The target is an HPF/RaiA family ribosome-associated protein from Actinomycetes.

Target sequence: MHETHRDWSEPAFLTSGPVTEDERAAAREAVRAALEGTRETVRSVRVTLSVIDDPSLPRPALAQAVVEVGGGRLRAQAAARDLTEAIDLLRRRLSVRTACLRAG

Starting nanobody, numbered sequentially along the chain: QWQLVESGGGLVQAGGSLRLSCTASGRDFSPGMFGWYRQTAGNEREWVAYIATNDFTIYADSVKGRFTISRDNAKNTVYLQMNSLKPEDTAVYYCAAFALYRNVRTPKKNTYSWGQGTPVTVSS

In silico complex, binder last:
């Protein structure tokens, strides 16, 4: 049950601020895409998304994914001026870490 | 809402170090996400660092490698260790607290709690 494809495709989300359904869906897809092709079993995915709803504050969007995979943990995180950009940075950074697992 | 009290600011020479503290009360500390901002006269507040856990920290490019944010849940305290200080780091430093919600499907307005600020002056 814990090894089914559906288990890791539904991350546990933690959010702060006005995070939309579309942004959560984009983060889910970003993690799915970054983890595609991994040889290791993904046991859990947690995604943290934060938007600071104050236009006077720069770089308010944060995104993090923590993935328990194989006997270890992958972590990627990003900050940007909005969540769309932060999620794209997160995807790219997580992809690099996933590629390291393929090499081993 | 959190009540936040900053301390540890002061006057220091360039190249020196300071450790800022932010003690939180009023709400359970453990689920909170915290940050440090700074502000110079006539400018908007600038983001410095965020922390959710000691394993989830993010820094502004201008302070990476020099500043470290950390938290001690037993003391309800967030720290900002500032090393290799430069005159450009001169500012009033503010602690901020943000609520973190599990599995929210609709947007929530972000709620800030701010401290009063602690001034830091770095002389050349």
């Amino acid at each position: 049950m814990h090894e089914t494809h559906r288990d890791w495709s539904e991350p546990a989300f933690l959010t702060s601020g006005p995070v939309t359904e579309d942004e959560r869906a984009a983060a889910r897809e970003a993690v799915r895409a970054a983890l595609e092709g991994t040889r290791e079993t993904v046991r859990s995915v947690r995604v943290t998304l934060s938007v600071i709803d104050d236009p006077s504050l720069p770089r308010p969007a944060l995104a993090q994914a923590v993935v328990e995979v194989g006997g270890g943990r992958l972590r990627a995180q990003a900050a940007a001026r909005d969540l769309t950009e932060a999620i794209d940075l997160l995807r790219r950074r997580l992809s690099v870490r996933t590629a390291c697992l393929r090499a081993g | 809402q959190w009540q936040l009290v900053e301390s540890g600011g002061g006057l220091v020479q360039a190249g020196g170090s300071l450790r800022l503290s932010c003690t939180a009360s009023g709400r359970d500390f453990s689920p909170g996400m915290f940050g440090w901002y700074r502000q110079t006269a006539g400018n908007e507040r600038e983001w410095v660092a965020y922390i959710a856990t000691n394993d989830f920290t993010i820094y502004a490019d201008s302070v990476k490698g020099r500043f470290t944010i950390s938290r001690d849940n037993a003391k309800n305290t967030v720290y900002l260790q500032m090393n290799s200080l430069k005159p450009e780091d001169t500012a009033v430093y503010y602690c901020a607290a943000f609520a973190l919600y599990r599995n929210v499907r609709t947007p929530k307005k972000n709620t800030y709690s701010w401290g009063q600020g602690t001034p830091v002056t770095v002389s050349s």

Every structure and effect on binding described here was computed, not measured.

## Round 1: positions 105 and 110

Two mutations were made in the binder's CDR3 loop: R to G at position 105 and N to Q at position 110. R105 had grazed target E21 and R24, while N110 had rested on target G17 and hydrogen-bonded to S16 and the V51 backbone.

The variant was predicted to bind about as well as the start, which remained the reference, the best design so far. G105 made no stable contact. Q110 kept asparagine's partners and added the target's D53 backbone, suggesting that a longer amide could do the same job.

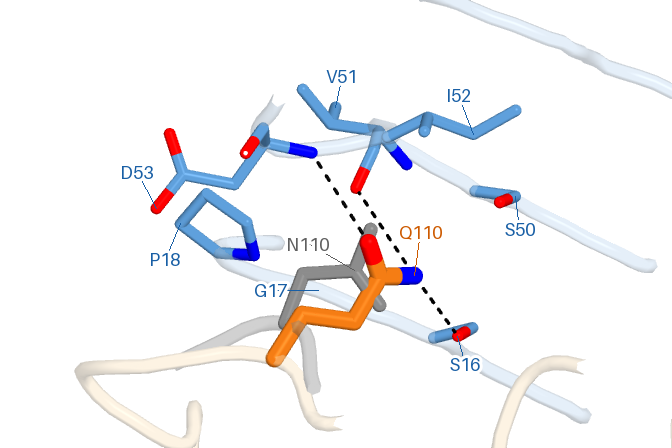
N to Q at position 110 near target S16, G17, V51 and D53, with the old side chain gray, the new one orange and target residues blue. Here and below, any dashes link polar atoms that lie close in one sampled model; the discussion ignores those that don't recur across predictions.

## Round 2: position 107

CDR3 was mutated from P to E at position 107, where proline had lain against target V19 and T20. Predicted binding hardly moved. Glutamate touched target P18 and T20, so this loop apparently tolerated a charged neighbor.

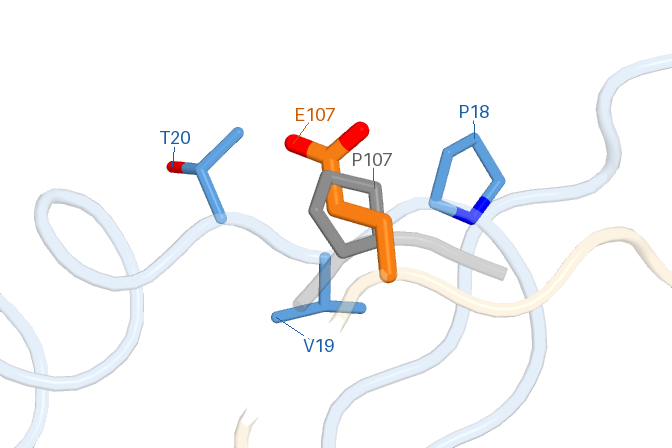
P to E at position 107, with target P18, V19 and T20.

## Round 3: position 107

The same contact with target V19 and T20 was altered by P to Y at position 107. Again the prediction was level with the reference. Tyrosine lay against target G17 and P18, while binder N110 lost G17. With such different side chains faring alike, this position probably contributed little.

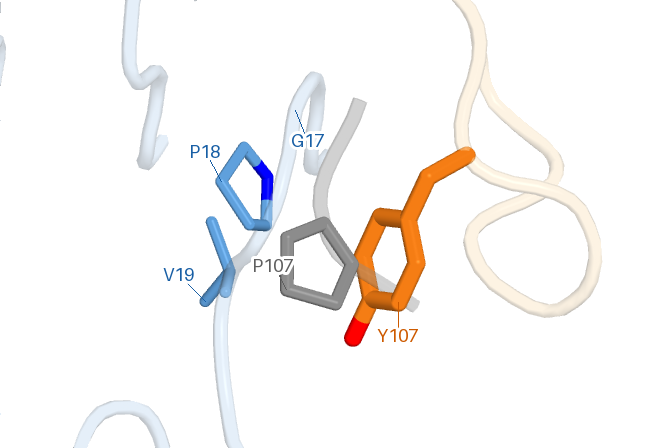
P to Y at position 107 near target G17, P18 and V19, with the old binder overlaid on the new pose.

## Round 4: position 112

Next came Y to R at position 112 in CDR3. Tyrosine had packed against target I52 and hydrogen-bonded to the D53 backbone.

This variant was predicted to bind better and became the reference. Arginine kept the backbone bond, and the binder shifted. Its framework residues Y37 and W47 reached target D54 and L57, respectively, while some contacts with target L62, Q77 and A79 were lost. A positive charge plausibly suited the target's acidic D53 and D54 loop, though the new pose may also have mattered.

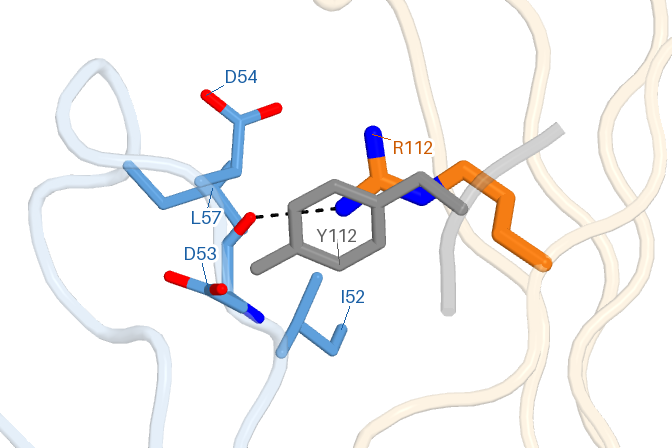
Y to R at position 112, with target I52, D53, D54 and L57.

## Round 5: position 50

In CDR2, Y to A at position 50 removed a ring that now lay against target I52 and L57. The variant was predicted to bind worse and was dropped. It could not be placed reliably on the target, but alanine was probably too small to cover these hydrophobic residues.

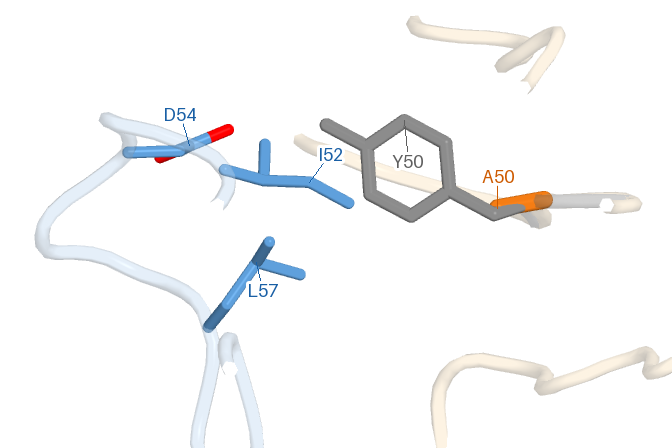
Y to A at position 50 near target I52, D54 and L57, with the variant overlaid on the earlier pose.

## Round 6: position 103

The mutation was N to D at position 103 in CDR3. Asparagine had hydrogen-bonded to the target's F13 backbone through both its main chain and its side chain.

Predicted binding was worse, and the reference stood. Of those bonds, only the main-chain one survived. Aspartate lacks the amide hydrogens that asparagine can offer a backbone carbonyl, which likely explained the loss.

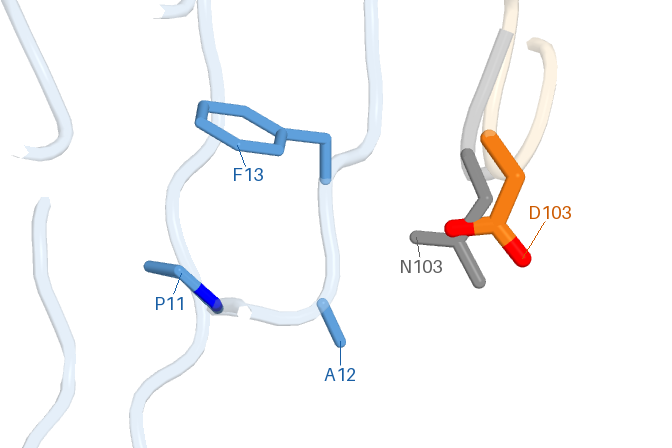
N to D at position 103, with target P11, A12 and F13.

## Round 7: positions 56 and 103

Here F to M at position 56 in CDR2 accompanied N to D at position 103. F56 had contacted target L62, Q77, A78 and A79, and N103 had bonded to target F13.

The pair was predicted to bind worse and was set aside. No dependable pose emerged. Since aspartate had been unfavorable alone, methionine's own effect remained unknown.

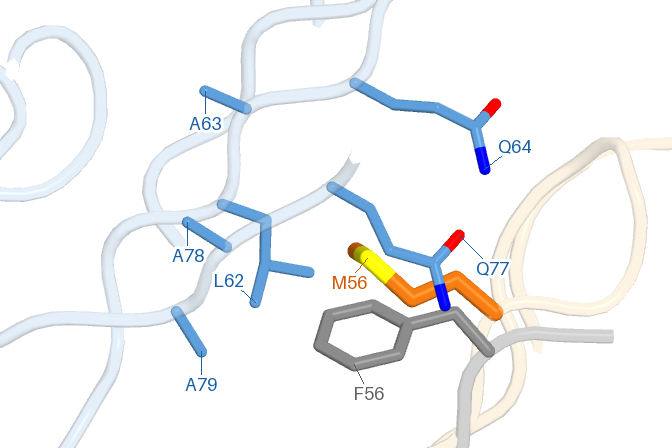
F to M at position 56, with target L62, Q77, A78 and A79.

## Round 8: position 98

In CDR3, F to I at position 98 replaced a ring that had no consistent target contact in the reference.

Predicted to bind better, this variant became the reference, carrying I98 alongside R112. Isoleucine only brushed target S16 and I52. Elsewhere, a like-charge pairing of binder K64 with target R59 disappeared, while one of binder R102 with target R46 appeared. The contacts did not clearly explain the gain.

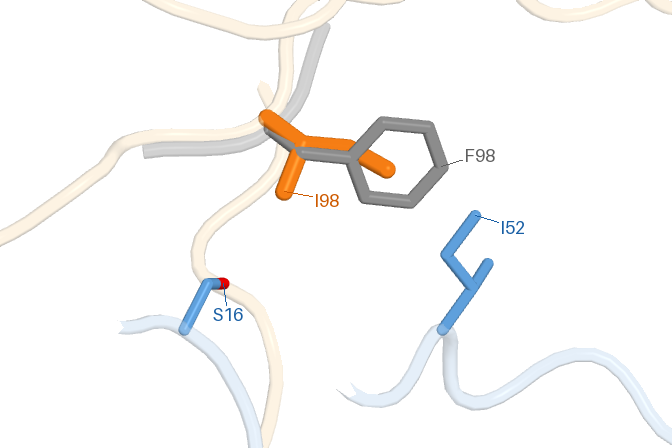
F to I at position 98, with target S16 and I52.

## Round 9: position 106

The mutation T to S at position 106 trimmed a CDR3 residue that had hydrogen-bonded to target T15. Predicted binding was essentially unchanged, and threonine stayed. Serine held no lasting contact, suggesting that the bond was dispensable.

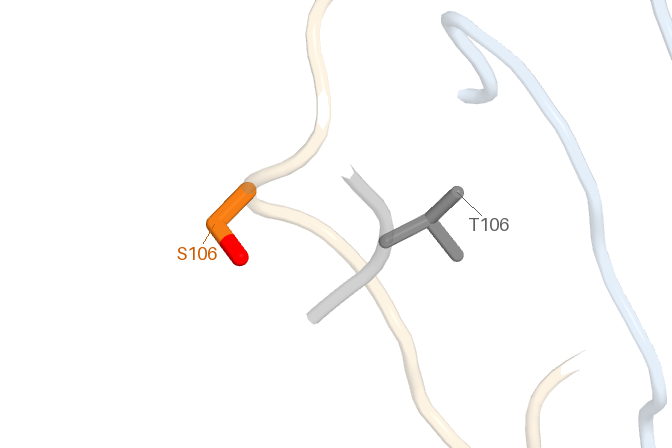
T to S at position 106, with the old binder overlaid on the new pose.

## Round 10: position 110

CDR3 next received N to K at position 110. In the reference, asparagine had hydrogen-bonded to target S16 and the V51 and D53 backbones, and nestled against I52 and D53.

The variant was predicted to bind far worse and was discarded. Lysine kept none of these contacts. Long, charged and unable to accept hydrogen bonds, its side chain probably could not substitute for an amide.

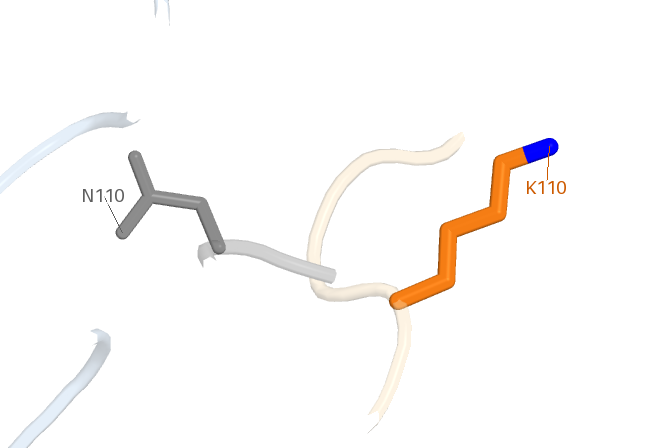
N to K at position 110, with the old binder overlaid on the new pose.

## Round 11: position 33

In CDR1, M to W at position 33 enlarged a residue that had touched target S50 and I52.

Worse binding was predicted, so the reference held. Tryptophan reached target I52 and L62, but despite new contacts elsewhere, binder T53 lost its hydrogen bonds to target Q64 and binder F56 left target Q77. The bulky ring may have nudged CDR2 out of place.

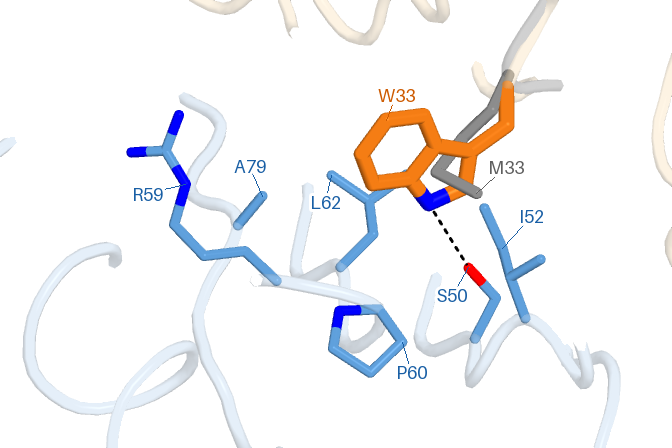
M to W at position 33 near target S50, I52 and L62, with the old binder overlaid on the new pose.

## Round 12: position 56

The mutation F to Y at position 56 added a hydroxyl to the CDR2 ring lying on target L62, Q77, A78 and A79.

This design was predicted to bind far worse and was not kept. The pose shifted, tyrosine settled against target A79 and R93, and binder T53 lost its bonds to target Q64. The original site perhaps offered the hydroxyl neither room nor a polar partner.

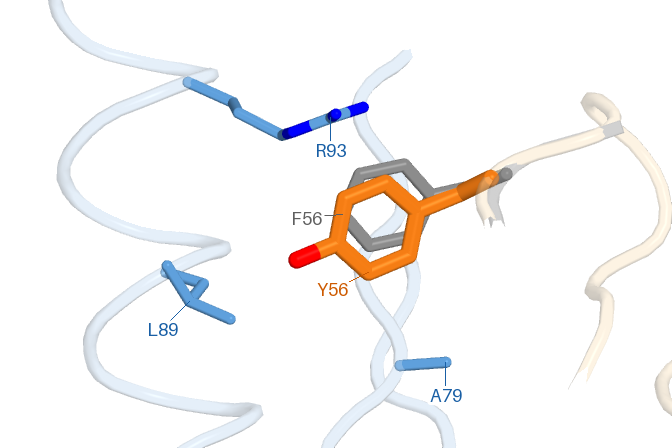
F to Y at position 56 near target A79, L89 and R93, with the old binder overlaid on the new pose.

## Round 13: positions 31 and 33

CDR1 received both P to L at position 31 and M to I at position 33. Proline had made no persistent contact, while methionine had lain on target S50 and I52.

The result was predicted to bind far better, and both mutations entered the reference. L31 packed against target L14, and I33 only skimmed S50. A new hydrophobic contact, release of proline's backbone constraint or reduced bulk at 33 could each have helped, but neither mutation was tested alone.

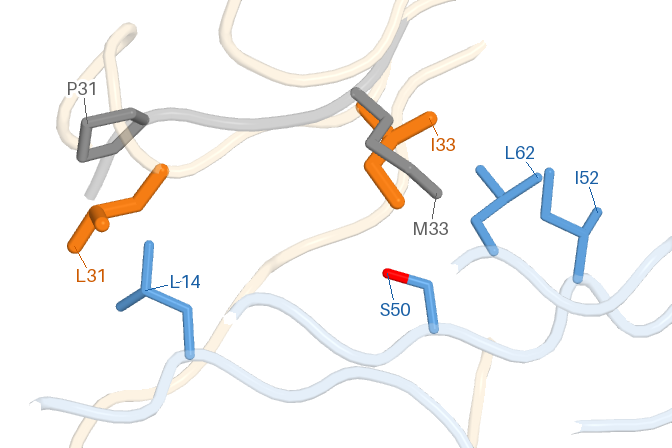
P to L at position 31 and M to I at position 33, with target L14, S50, I52 and L62.

## Round 14: positions 50 and 102

This round paired Y to R at position 50 in CDR2 with R to Q at position 102 in CDR3. Y50 had covered target I52 and L57, and R102 had touched target L14 near the positively charged R46.

Together they were predicted to bind worse, and neither was retained. R50 contacted target I52 and L62 and bonded to the R59 backbone, while Q102 kept target L14 without the like-charge pairing. Placing a charge on a hydrophobic patch may have outweighed that relief, although the effects could not be separated.

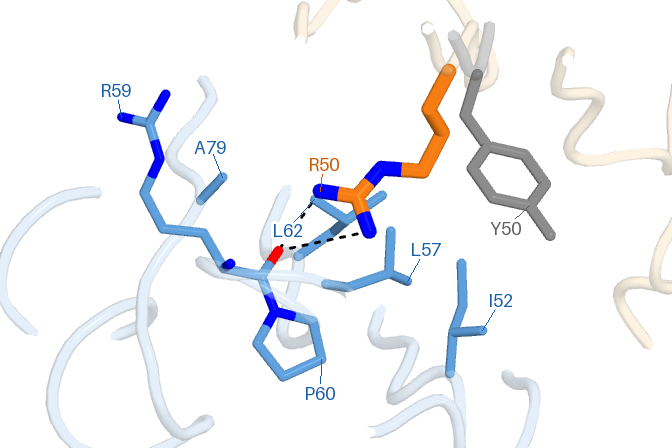
Y to R at position 50, with target I52, L57, R59 and L62.

## Round 15: positions 104 and 110

In CDR3, V to Y at position 104 came with N to L at position 110. V104 had grazed target T15 and R24, while N110 had touched target G17 and bonded to S16 and the V51 backbone.

Predicted binding was far worse, leaving the reference in place. Y104 lightly touched target F13 and T15, L110 found no stable partner, and other binder contacts with target L14 and S16 vanished. Loss of the amide was the likelier cause, given round 10, though tyrosine may have contributed.

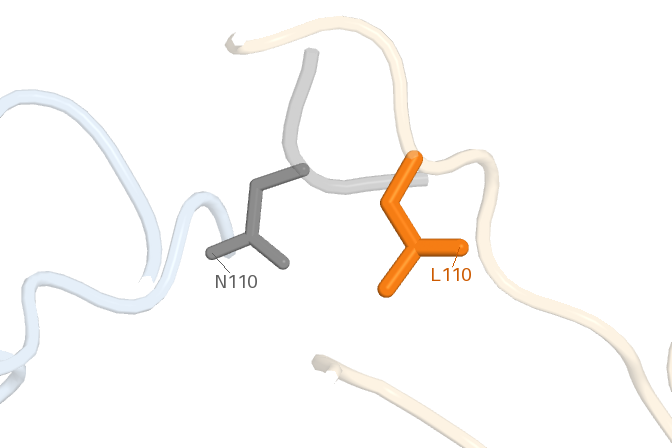
N to L at position 110, with the old binder overlaid on the new pose.

## Round 16: position 50

The CDR2 ring on target I52 and L57 was replaced through Y to M at position 50. The variant was predicted to bind about as well as the reference, which stayed. Methionine packed against target I52 and L62, suggesting that hydrophobic bulk mattered more here than aromaticity.

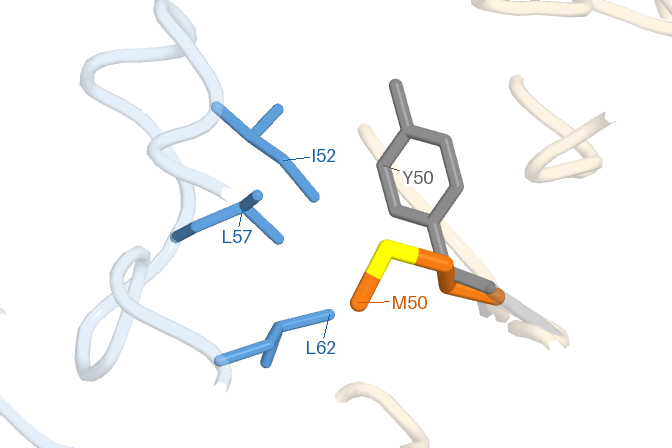
Y to M at position 50, with target I52, L57 and L62.

## What the predictions favored

The best design came from round 13 and was predicted to bind far better than the start, with a confidently modelled interface. Its new residues were L31, I33, I98 and R112.

Final sequence: QWQLVESGGGLVQAGGSLRLSCTASGRDFSLGIFGWYRQTAGNEREWVAYIATNDFTIYADSVKGRFTISRDNAKNTVYLQMNSLKPEDTAVYYCAAIALYRNVRTPKKNTRSWGQGTPVTVSS

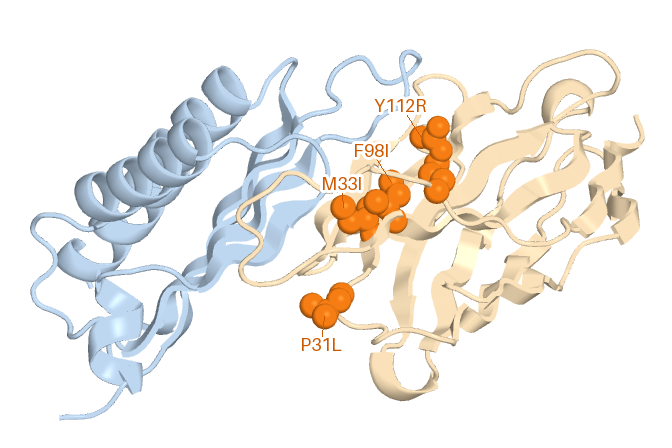
The final complex, with the target pale blue, the binder pale orange and side chains differing from the start as orange spheres.

The predictions favored polar partners at particular sites: an amide at binder position 110 for target S16 and the V51 backbone, and arginine at 112, which in the final model bonded to the target's D53 backbone and formed a salt bridge with D54. Binder Y37 and T53 bonded to target D54 and Q64, respectively, and the CDR3 backbone held target T15 and S16.

Hydrophobic surfaces called for side chains of suitable size: phenylalanine at binder position 56 against target L62 and Q77 to A79, tyrosine or methionine at 50 and isoleucine at 98 against target I52, and leucine at 31 against target L14, paired with isoleucine at 33. Binder positions 105 to 107 tolerated the mutations tried.

The predictions argued against lysine and probably leucine at binder position 110, tyrosine at 56, tryptophan at 33, aspartate at 103, and alanine or possibly arginine at 50.